Nanobody design against S100-A10

The target was protein S100-A10, with this sequence: MPSQMEHAMETMMLTFHRFAGDKDHLTKEDLRVLMEREFPGFLENQKDPLAVDKIMKDLDQCRDGKVGFQSFLSLVAGLTIACNDYFVVNMKQKGKK

The starting design was a 118-residue nanobody: EVQLVESGGGLVQPGGSLRLSCTASGMISLILSIGWYRQAPGNQRELAATIIAILGPQYADSVKGRFTISRDKNTVYLQMNSLKPEDTAVYYCHLIQFDSGVGYARYWGQGTQVTVSS

The two are predicted to dock like this:
Amino acid sequence: MPSQMEHAMETMMLTFHRFAGDKDHLTKEDLRVLMEREFPGFLENQKDPLAVDKIMKDLDQCRDGKVGFQSFLSLVAGLTIACNDYFVVNMKQKGKK
Amino acid sequence: EVQLVESGGGLVQPGGSLRLSCTASGMISLILSIGWYRQAPGNQRELAATIIAILGPQYADSVKGRFTISRDKNTVYLQMNSLKPEDTAVYYCHLIQFDSGVGYARYWGQGTQVTVSS
């Protein structure tokens, strides 16, 4: 049986390809739909109608309007790092109280 | 780069209210988290409240029910109600934004003083 980490990795890979379709990349609209479906509330929490444009600008390093799998993983990493940073701080804070 | 400017601090009586604001300016990218830490004299800096992009608002236990964090684009607000002397601290704005290199970059404001005293 695959471990929980192996299952998580598979889920990330399958999610990317579900929204990319037959392409090897996400378009801006693919990314918008992915973010709305897989991270509900995320775009709303940005309080910025240009949030997806900013994400595309950061991830589209080749400036070709395409987000490949590696760029998708870097987005997931950034989102996860912010969660982990809070988790570590919260643990330290509770340990002092 | 990025600059964080806090405002709204001041002197208030116990039971009073204050509203802090922090505006991020400069090279703003995708905000991964934005919020408030505080530091009282002689203590380490501690989390008060933050908005995490995928988790939403998060609060320290000591402020839950009294503080409300909210956001409008690159500005974050902290509504502080039912203030206690224990809330006296310098309140610092903290930002984590996406960076294509290592996935993130962290920024701190210069702080705004909140004093709760008679």
């Amino acid at each position: 049986m695959p471990s929980q980490m192996e299952h998580a990795m598979e889920t990330m890979m399958l999610t990317f390809h579900r929204f990319a379709g037959d392409k090897d990349h996400l378009t801006k609209e693919d990314l918008r739909v992915l973010m709305e479906r897989e991270f509900p509330g995320f775009l709303e929490n940005q309080k910025d109608p240009l949030a997806v444009d900013k994400i595309m600008k950061d991830l589209d390093q080749c400036r070709d309007g395409k987000v490949g799998f590696q760029s998708f993983l870097s987005l997931v990493a950034g989102l996860t790092i912010a969660c982990n940073d809070y988790f570590v701080v919260n643990m330290k804070q509770k340990g002092k109280k | 780069e990025v600059q964080l400017v806090e405002s709204g601090g001041g002197l208030v009586q116990p039971g009073g209210s204050l509203r802090l604001s922090c505006t991020a300016s400069g090279m703003i990218s995708l905000i991964l988290s934005i919020g408030w830490y505080r530091q009282a004299p002689g203590n380490q800096r501690e989390l008060a409240a933050t908005i995490i992009a995928i988790l939403g608002p998060q609060y320290a236990d000591s402020v839950k029910g009294r503080f409300t964090i909210s956001r409008d684009k690159n500005t974050v607000y902290l509504q502080m109600n039912s203030l206690k002397p224990e809330d006296t601290a310098v309140y610092y704005c903290h930002l984590i934004q996406f960076d294509s290199g290592v996935g993130y970059a962290r920024y701190w404001g210069q702080g705004t003083q909140v004093t709760v005293s008679s």

The nanobody sat across a largely helical face of the target. Its CDR1 met target F42, Q46, I55, D58, G78 and L79, while CDR2 covered a neighbouring patch including F39, C83 and Y86. CDR3 reached from target D58 and L59 across to I81 and D85. Framework residues added contacts around target N45 to D48 and from Y86 to K96.

All structures and effects described here are a model's predictions, unverified by measurement. Residues are numbered sequentially along each chain, not by an antibody scheme, and every replacement is in the nanobody.

1. L30E replaced a CDR1 leucine that rested against target F42, Q46 and I55. The mutant was expected to fall short of the starting design in binding. The glutamate kept F42 and I55 and made a backbone hydrogen bond to target D58, but nanobody R71 lost two hydrogen bonds to the target backbone. A negative charge probably sat poorly between nonpolar side chains and an aspartate.

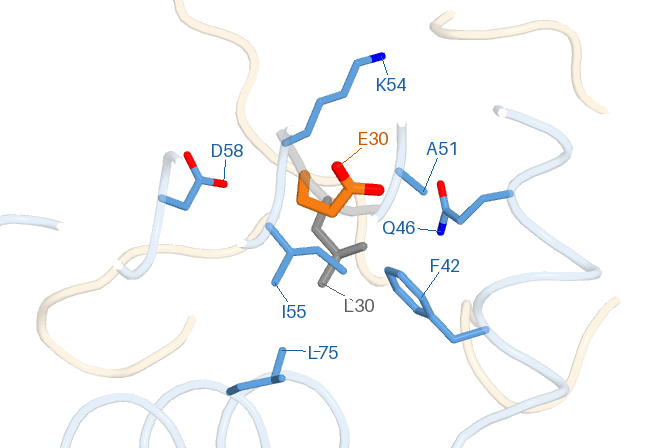
L30E beside target F42, Q46, I55 and D58, with the old side chain gray, the new one orange and target residues blue. The close-ups each come from a single predicted structure, whose polar contacts are dashed; the text follows the consensus of the predictions, so the two can differ.

2. S29H replaced a CDR1 serine that hydrogen-bonded to target D58. Predicted binding was enhanced, and this became the best design so far. Histidine kept the bond and also lay against D58, so its ring likely added contact area while still satisfying the carboxylate.

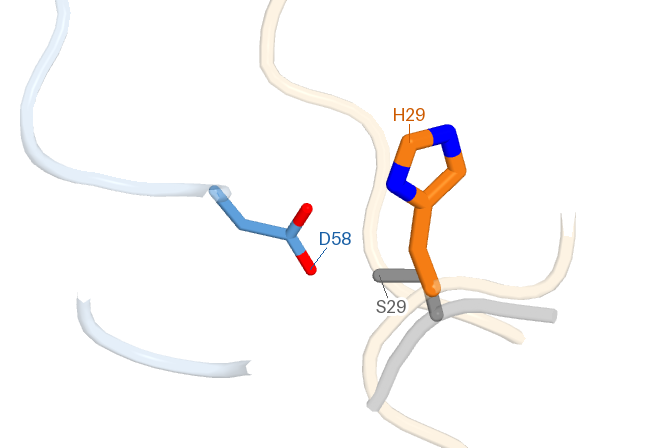
S29H beside target D58.

3. I52F and R106Y replaced a CDR2 isoleucine touching target A82, C83 and Y86, and a CDR3 arginine salt-bridged to target D85. Placed in the best design so far, they shifted predicted binding sharply downward. Phenylalanine kept the same partners, but tyrosine made no lasting contact, and nanobody I96 also left D85. The lost charge pair was a plausible cause, though crowding by the phenylalanine could not be excluded.

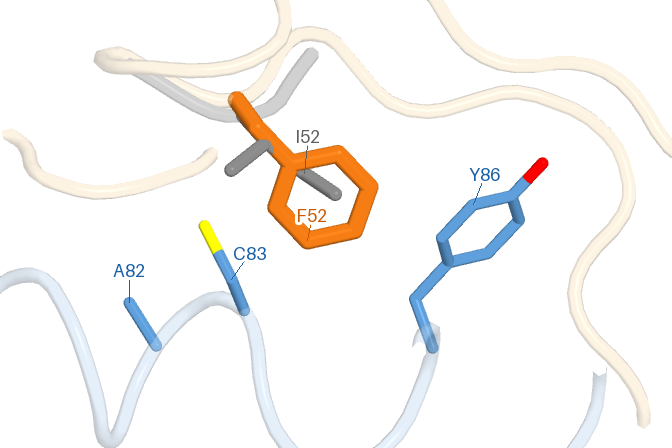
I52F with target A82, C83 and Y86.

4. L32T replaced a CDR1 leucine lying over target G78 and L79. The predicted change in binding was a decrease. Threonine reached only L79, nanobody H29 and L30 lost contacts, and nanobody D99 came close to the like-charged target D58. A short polar side chain probably covered this nonpolar stretch of helix less well.

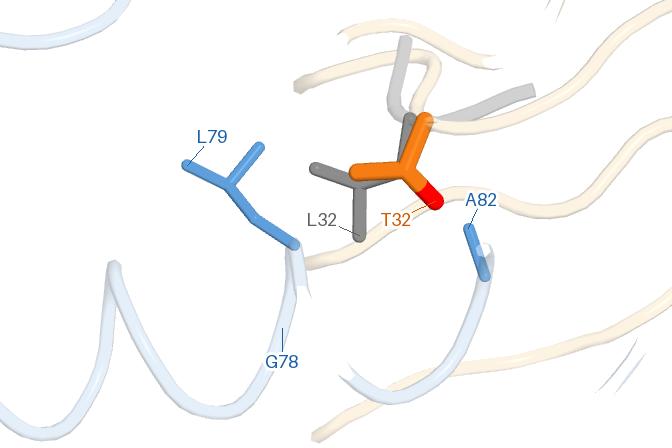
L32T with target G78, L79 and A82.

5. I96M and G103P replaced two CDR3 residues, an isoleucine against target D85 and a glycine that only grazed target G78. The pair was predicted to benefit binding, and both were carried forward. Methionine reached A82 as well as D85, while proline settled against target A77, G78 and I81. The added nonpolar contact, and perhaps a stiffer loop, could explain the gain, but neither replacement was tested alone.

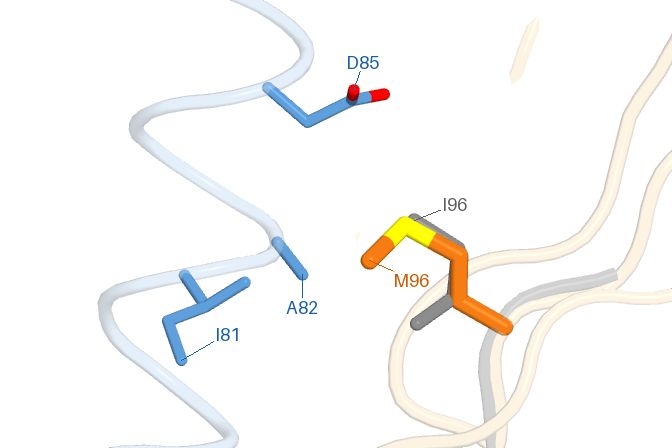
I96M with target I81, A82 and D85.

6. I54P and Q58R replaced a CDR2 isoleucine touching target F39, L79 and C83, and a glutamine that lay against target Y86 and hydrogen-bonded to it. The mutant was expected to fall far short of the best design so far. Proline kept L79 and C83, and arginine still touched Y86 but made no hydrogen bond. That missing bond, or a loop distorted by proline, may have been responsible.

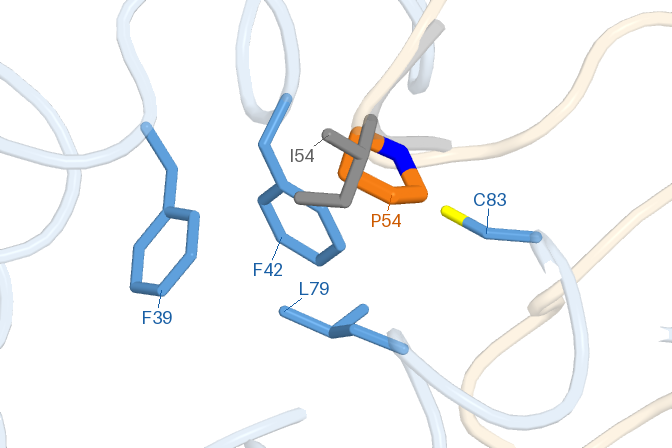
I54P with target F39, F42, L79 and C83.

7. I54L, L55F and Y104R replaced the same isoleucine, a CDR2 leucine on target C83, and a CDR3 tyrosine on target I81. Modelled binding diminished. All three positions kept their partners and phenylalanine added target Y86, although nanobody P103 lost target A77 and L30 lost a backbone bond to target D58. Arginine may have suited the nonpolar I81 poorly, but the contacts gave no clear explanation.

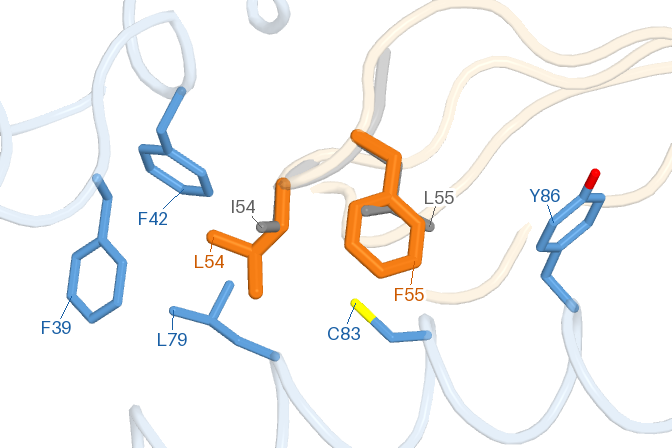
I54L and L55F with target F39, F42, L79, C83 and Y86.

8. L32F and F98L replaced the leucine over target G78 and L79, and a CDR3 phenylalanine spanning target D58, L59, S74 and L75. Together they moved predicted binding steeply downward. The new phenylalanine kept both partners, whereas the new leucine retained only D58. Leucine was probably too small to fill the site, though the added bulk at nanobody position 32 may also have hurt.

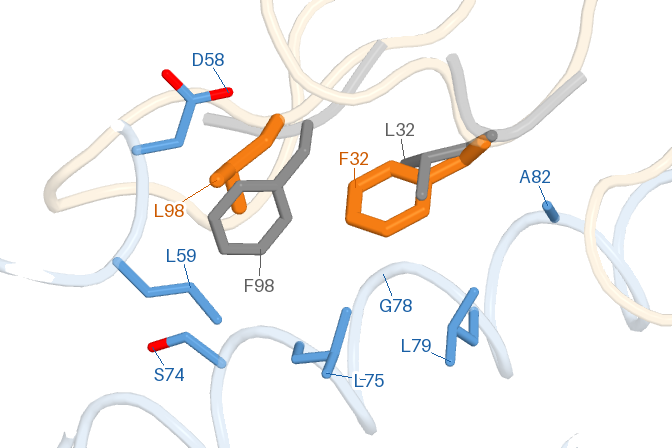
F98L and L32F with target D58, L59, S74, L75, G78 and L79.

9. I52S, L55P and Y104I replaced the nanobody's isoleucine on target A82, C83 and Y86, its leucine on C83, and its tyrosine on I81. The computed result was a large decrease in binding. The new isoleucine still touched I81, but serine and proline left the C83 patch for target N45 and G41, and the framework lost its hold on target Q93. CDR2 seemed to have shifted after losing two nonpolar anchors.

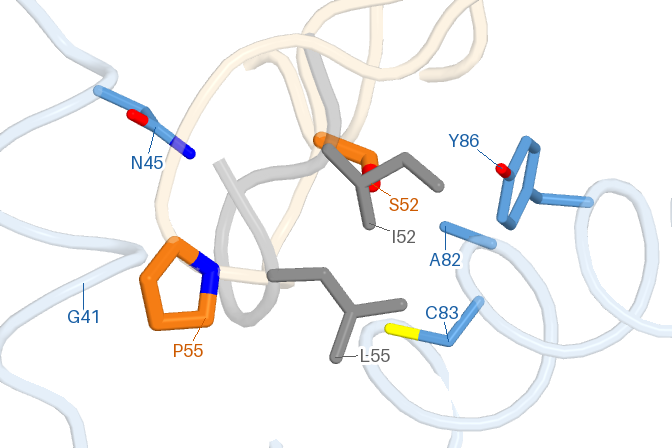
I52S and L55P with target G41, N45, A82, C83 and Y86.

10. S33K and I52H replaced a CDR1 serine that brushed target A82, and the isoleucine on target A82, C83 and Y86. The pair was predicted to be strongly detrimental to binding. The model could not place the mutant reliably, so its contacts offered no explanation. Two larger polar side chains may have been hard to accommodate near A82.

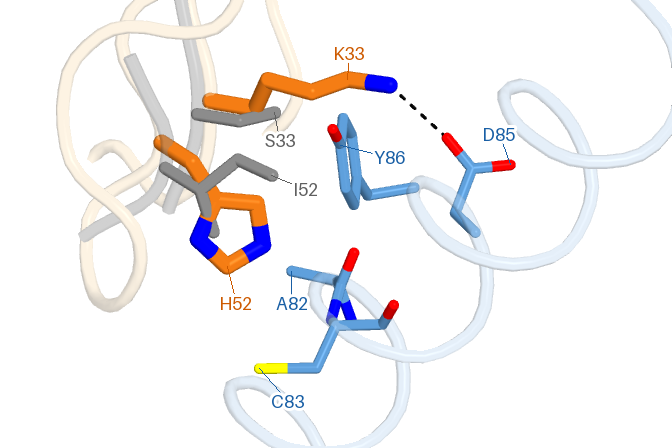
I52H and S33K with target A82, C83, D85 and Y86.

11. L30T, A53G and D99T changed one residue in each CDR. The leucine touched target F42, Q46 and I55 and bonded through its backbone to D58; the alanine touched F42 and bonded through its backbone to N45; the aspartate had no stable partner. The mutant was expected to surpass the best design so far, and all three were carried forward. T30 kept F42, I55 and the backbone bond, and added a second hydrogen bond to D58. G53 kept the N45 bond, and T99 stayed out of contact. Unlike the earlier glutamate, threonine offered D58 an uncharged donor, and removing nanobody D99 may have eased repulsion, but the individual contributions were not separated.

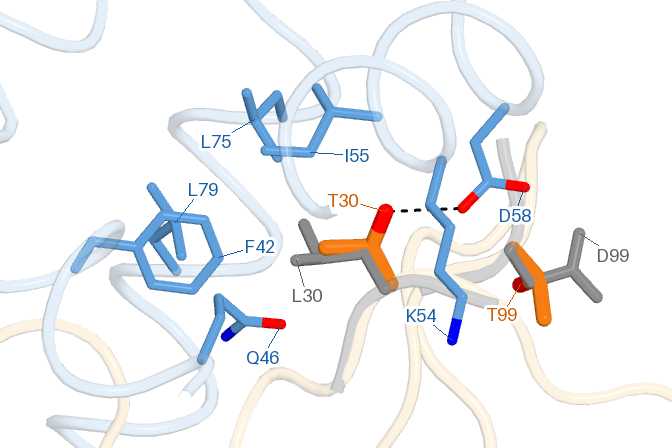
L30T and D99T with target F42, Q46, I55 and D58.

12. S33A and I34V replaced the serine brushing target A82, and a CDR1 isoleucine with no persistent target contact. Predicted binding was essentially preserved, and neither was kept. Alanine still only skimmed A82 and valine made no lasting contact, as might be expected of conservative changes at marginal positions.

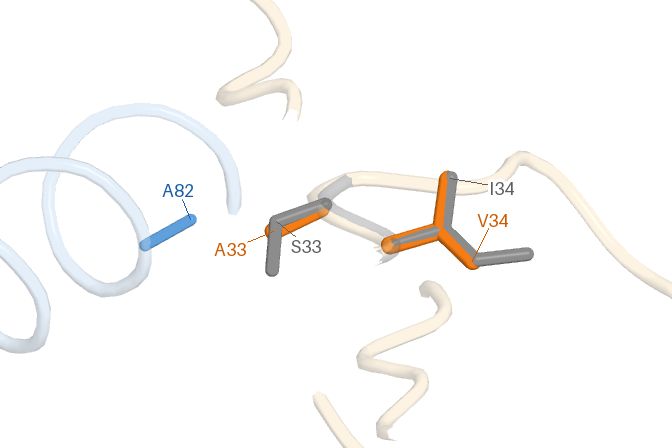
S33A and I34V near target A82.

13. F98K replaced the phenylalanine spanning target D58, L59, S74 and L75. Placed in the best design so far, it shifted predicted binding unfavorably. Lysine touched S74 and L75 and hydrogen-bonded to S74, but lost L59 and formed no salt bridge with D58. As with leucine here, the likely shortcoming was covering less of the site than the aromatic ring had.

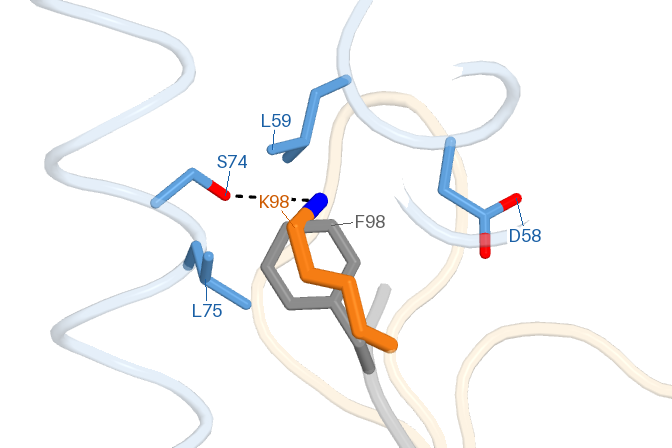
F98K with target D58, L59, S74 and L75.

14. H29K, L32V and I52V replaced the histidine bonded to target D58, the leucine over target G78 and L79, and the isoleucine then touching target C83 and Y86. The modelled change in binding was a decrease. Lysine touched D58 without a hydrogen bond, V32 traded G78 for target F42 and A82, and V52 kept its partners and added A82. The lost bond or a looser fit of the shorter valines may have outweighed the new contacts.

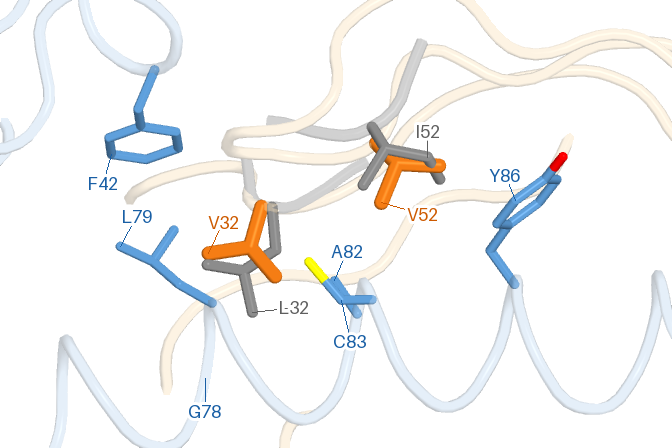
I52V and L32V with target F42, G78, L79, A82, C83 and Y86.

15. H29S, I54T and L55D replaced the histidine on target D58, the isoleucine on target L79 and C83, and the leucine now on target C83 and Y86. The combination was predicted to be highly detrimental to binding. Serine scarcely reached D58, threonine touched only target F39, and aspartate merely grazed target N45. Besides undoing an earlier gain, the mutant put polar groups on a nonpolar patch, which probably displaced CDR2.

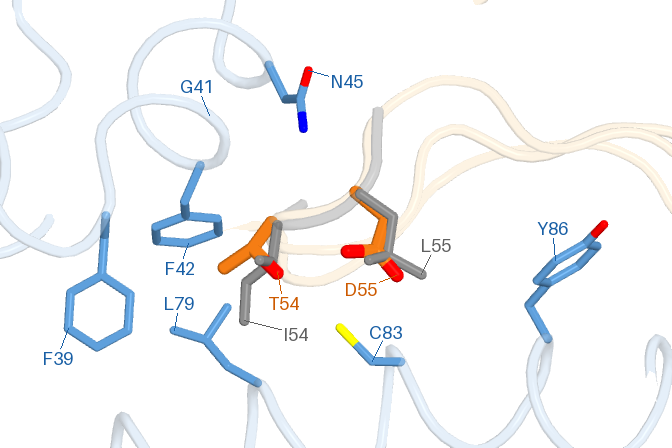
I54T and L55D with target F39, N45, L79, C83 and Y86.

16. S33A and V102P replaced the serine brushing target A82, and a CDR3 valine with no stable partner. The mutant was expected to roughly equal the best design so far, and was not kept. Alanine again skimmed A82 and proline stayed clear of the target, so the interface presumably changed little.

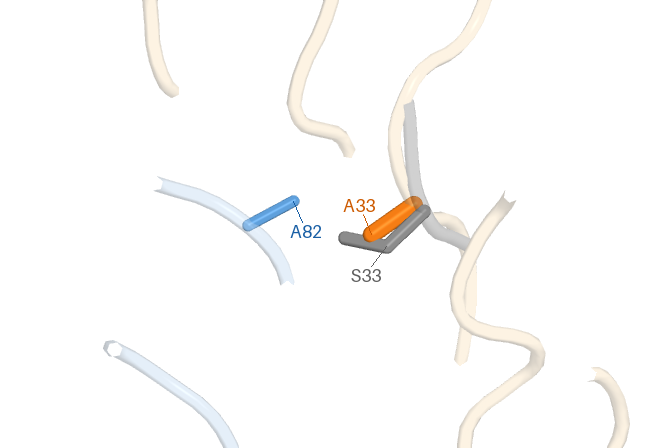
S33A near target A82.

The best design overall was mutant 11, carrying S29H, L30T, A53G, I96M, D99T and G103P. Its modelled interface was confident, and it was predicted to bind far better than the start. Its sequence was: EVQLVESGGGLVQPGGSLRLSCTASGMIHTILSIGWYRQAPGNQRELAATIIGILGPQYADSVKGRFTISRDKNTVYLQMNSLKPEDTAVYYCHLMQFTSGVPYARYWGQGTQVTVSS

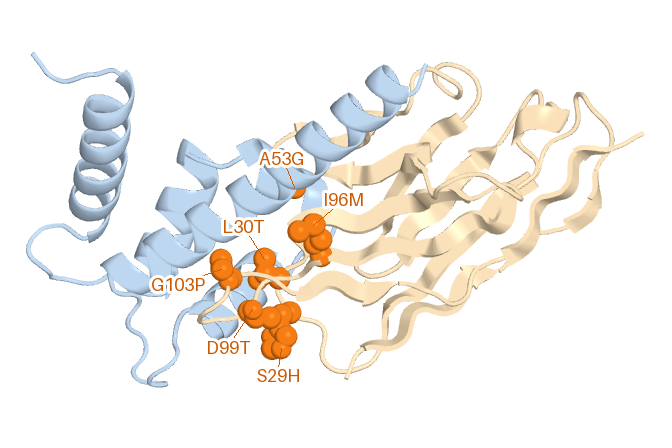
The final complex, with the target pale blue, the nanobody pale orange and side chains that differ from the start as orange spheres.

The predictions favored nonpolar cover over the target's helical face: nanobody L32 on target G78 and L79, aliphatic residues at nanobody 52, 54 and 55 around target C83 and Y86, and an aromatic ring at nanobody 98 against target L59 and L75. They also favored hydrogen-bond donors facing target D58, most clearly nanobody H29. Nanobody T30, M96 and P103 added contacts within favorable combinations. Nanobody Q58 on target Y86, Y104 on I81 and R106 on D85 looked worth keeping, as did the framework's hydrogen bonds, though none was tested alone.

The predictions argued against an acid at nanobody 30, threonine at 32 and lysine at 98. With less certainty, because the replacements came in groups, they also disfavored polar residues or proline at 52, 54 and 55. Nanobody positions 33, 34 and 102 tolerated the modest changes tried, with no predicted gain.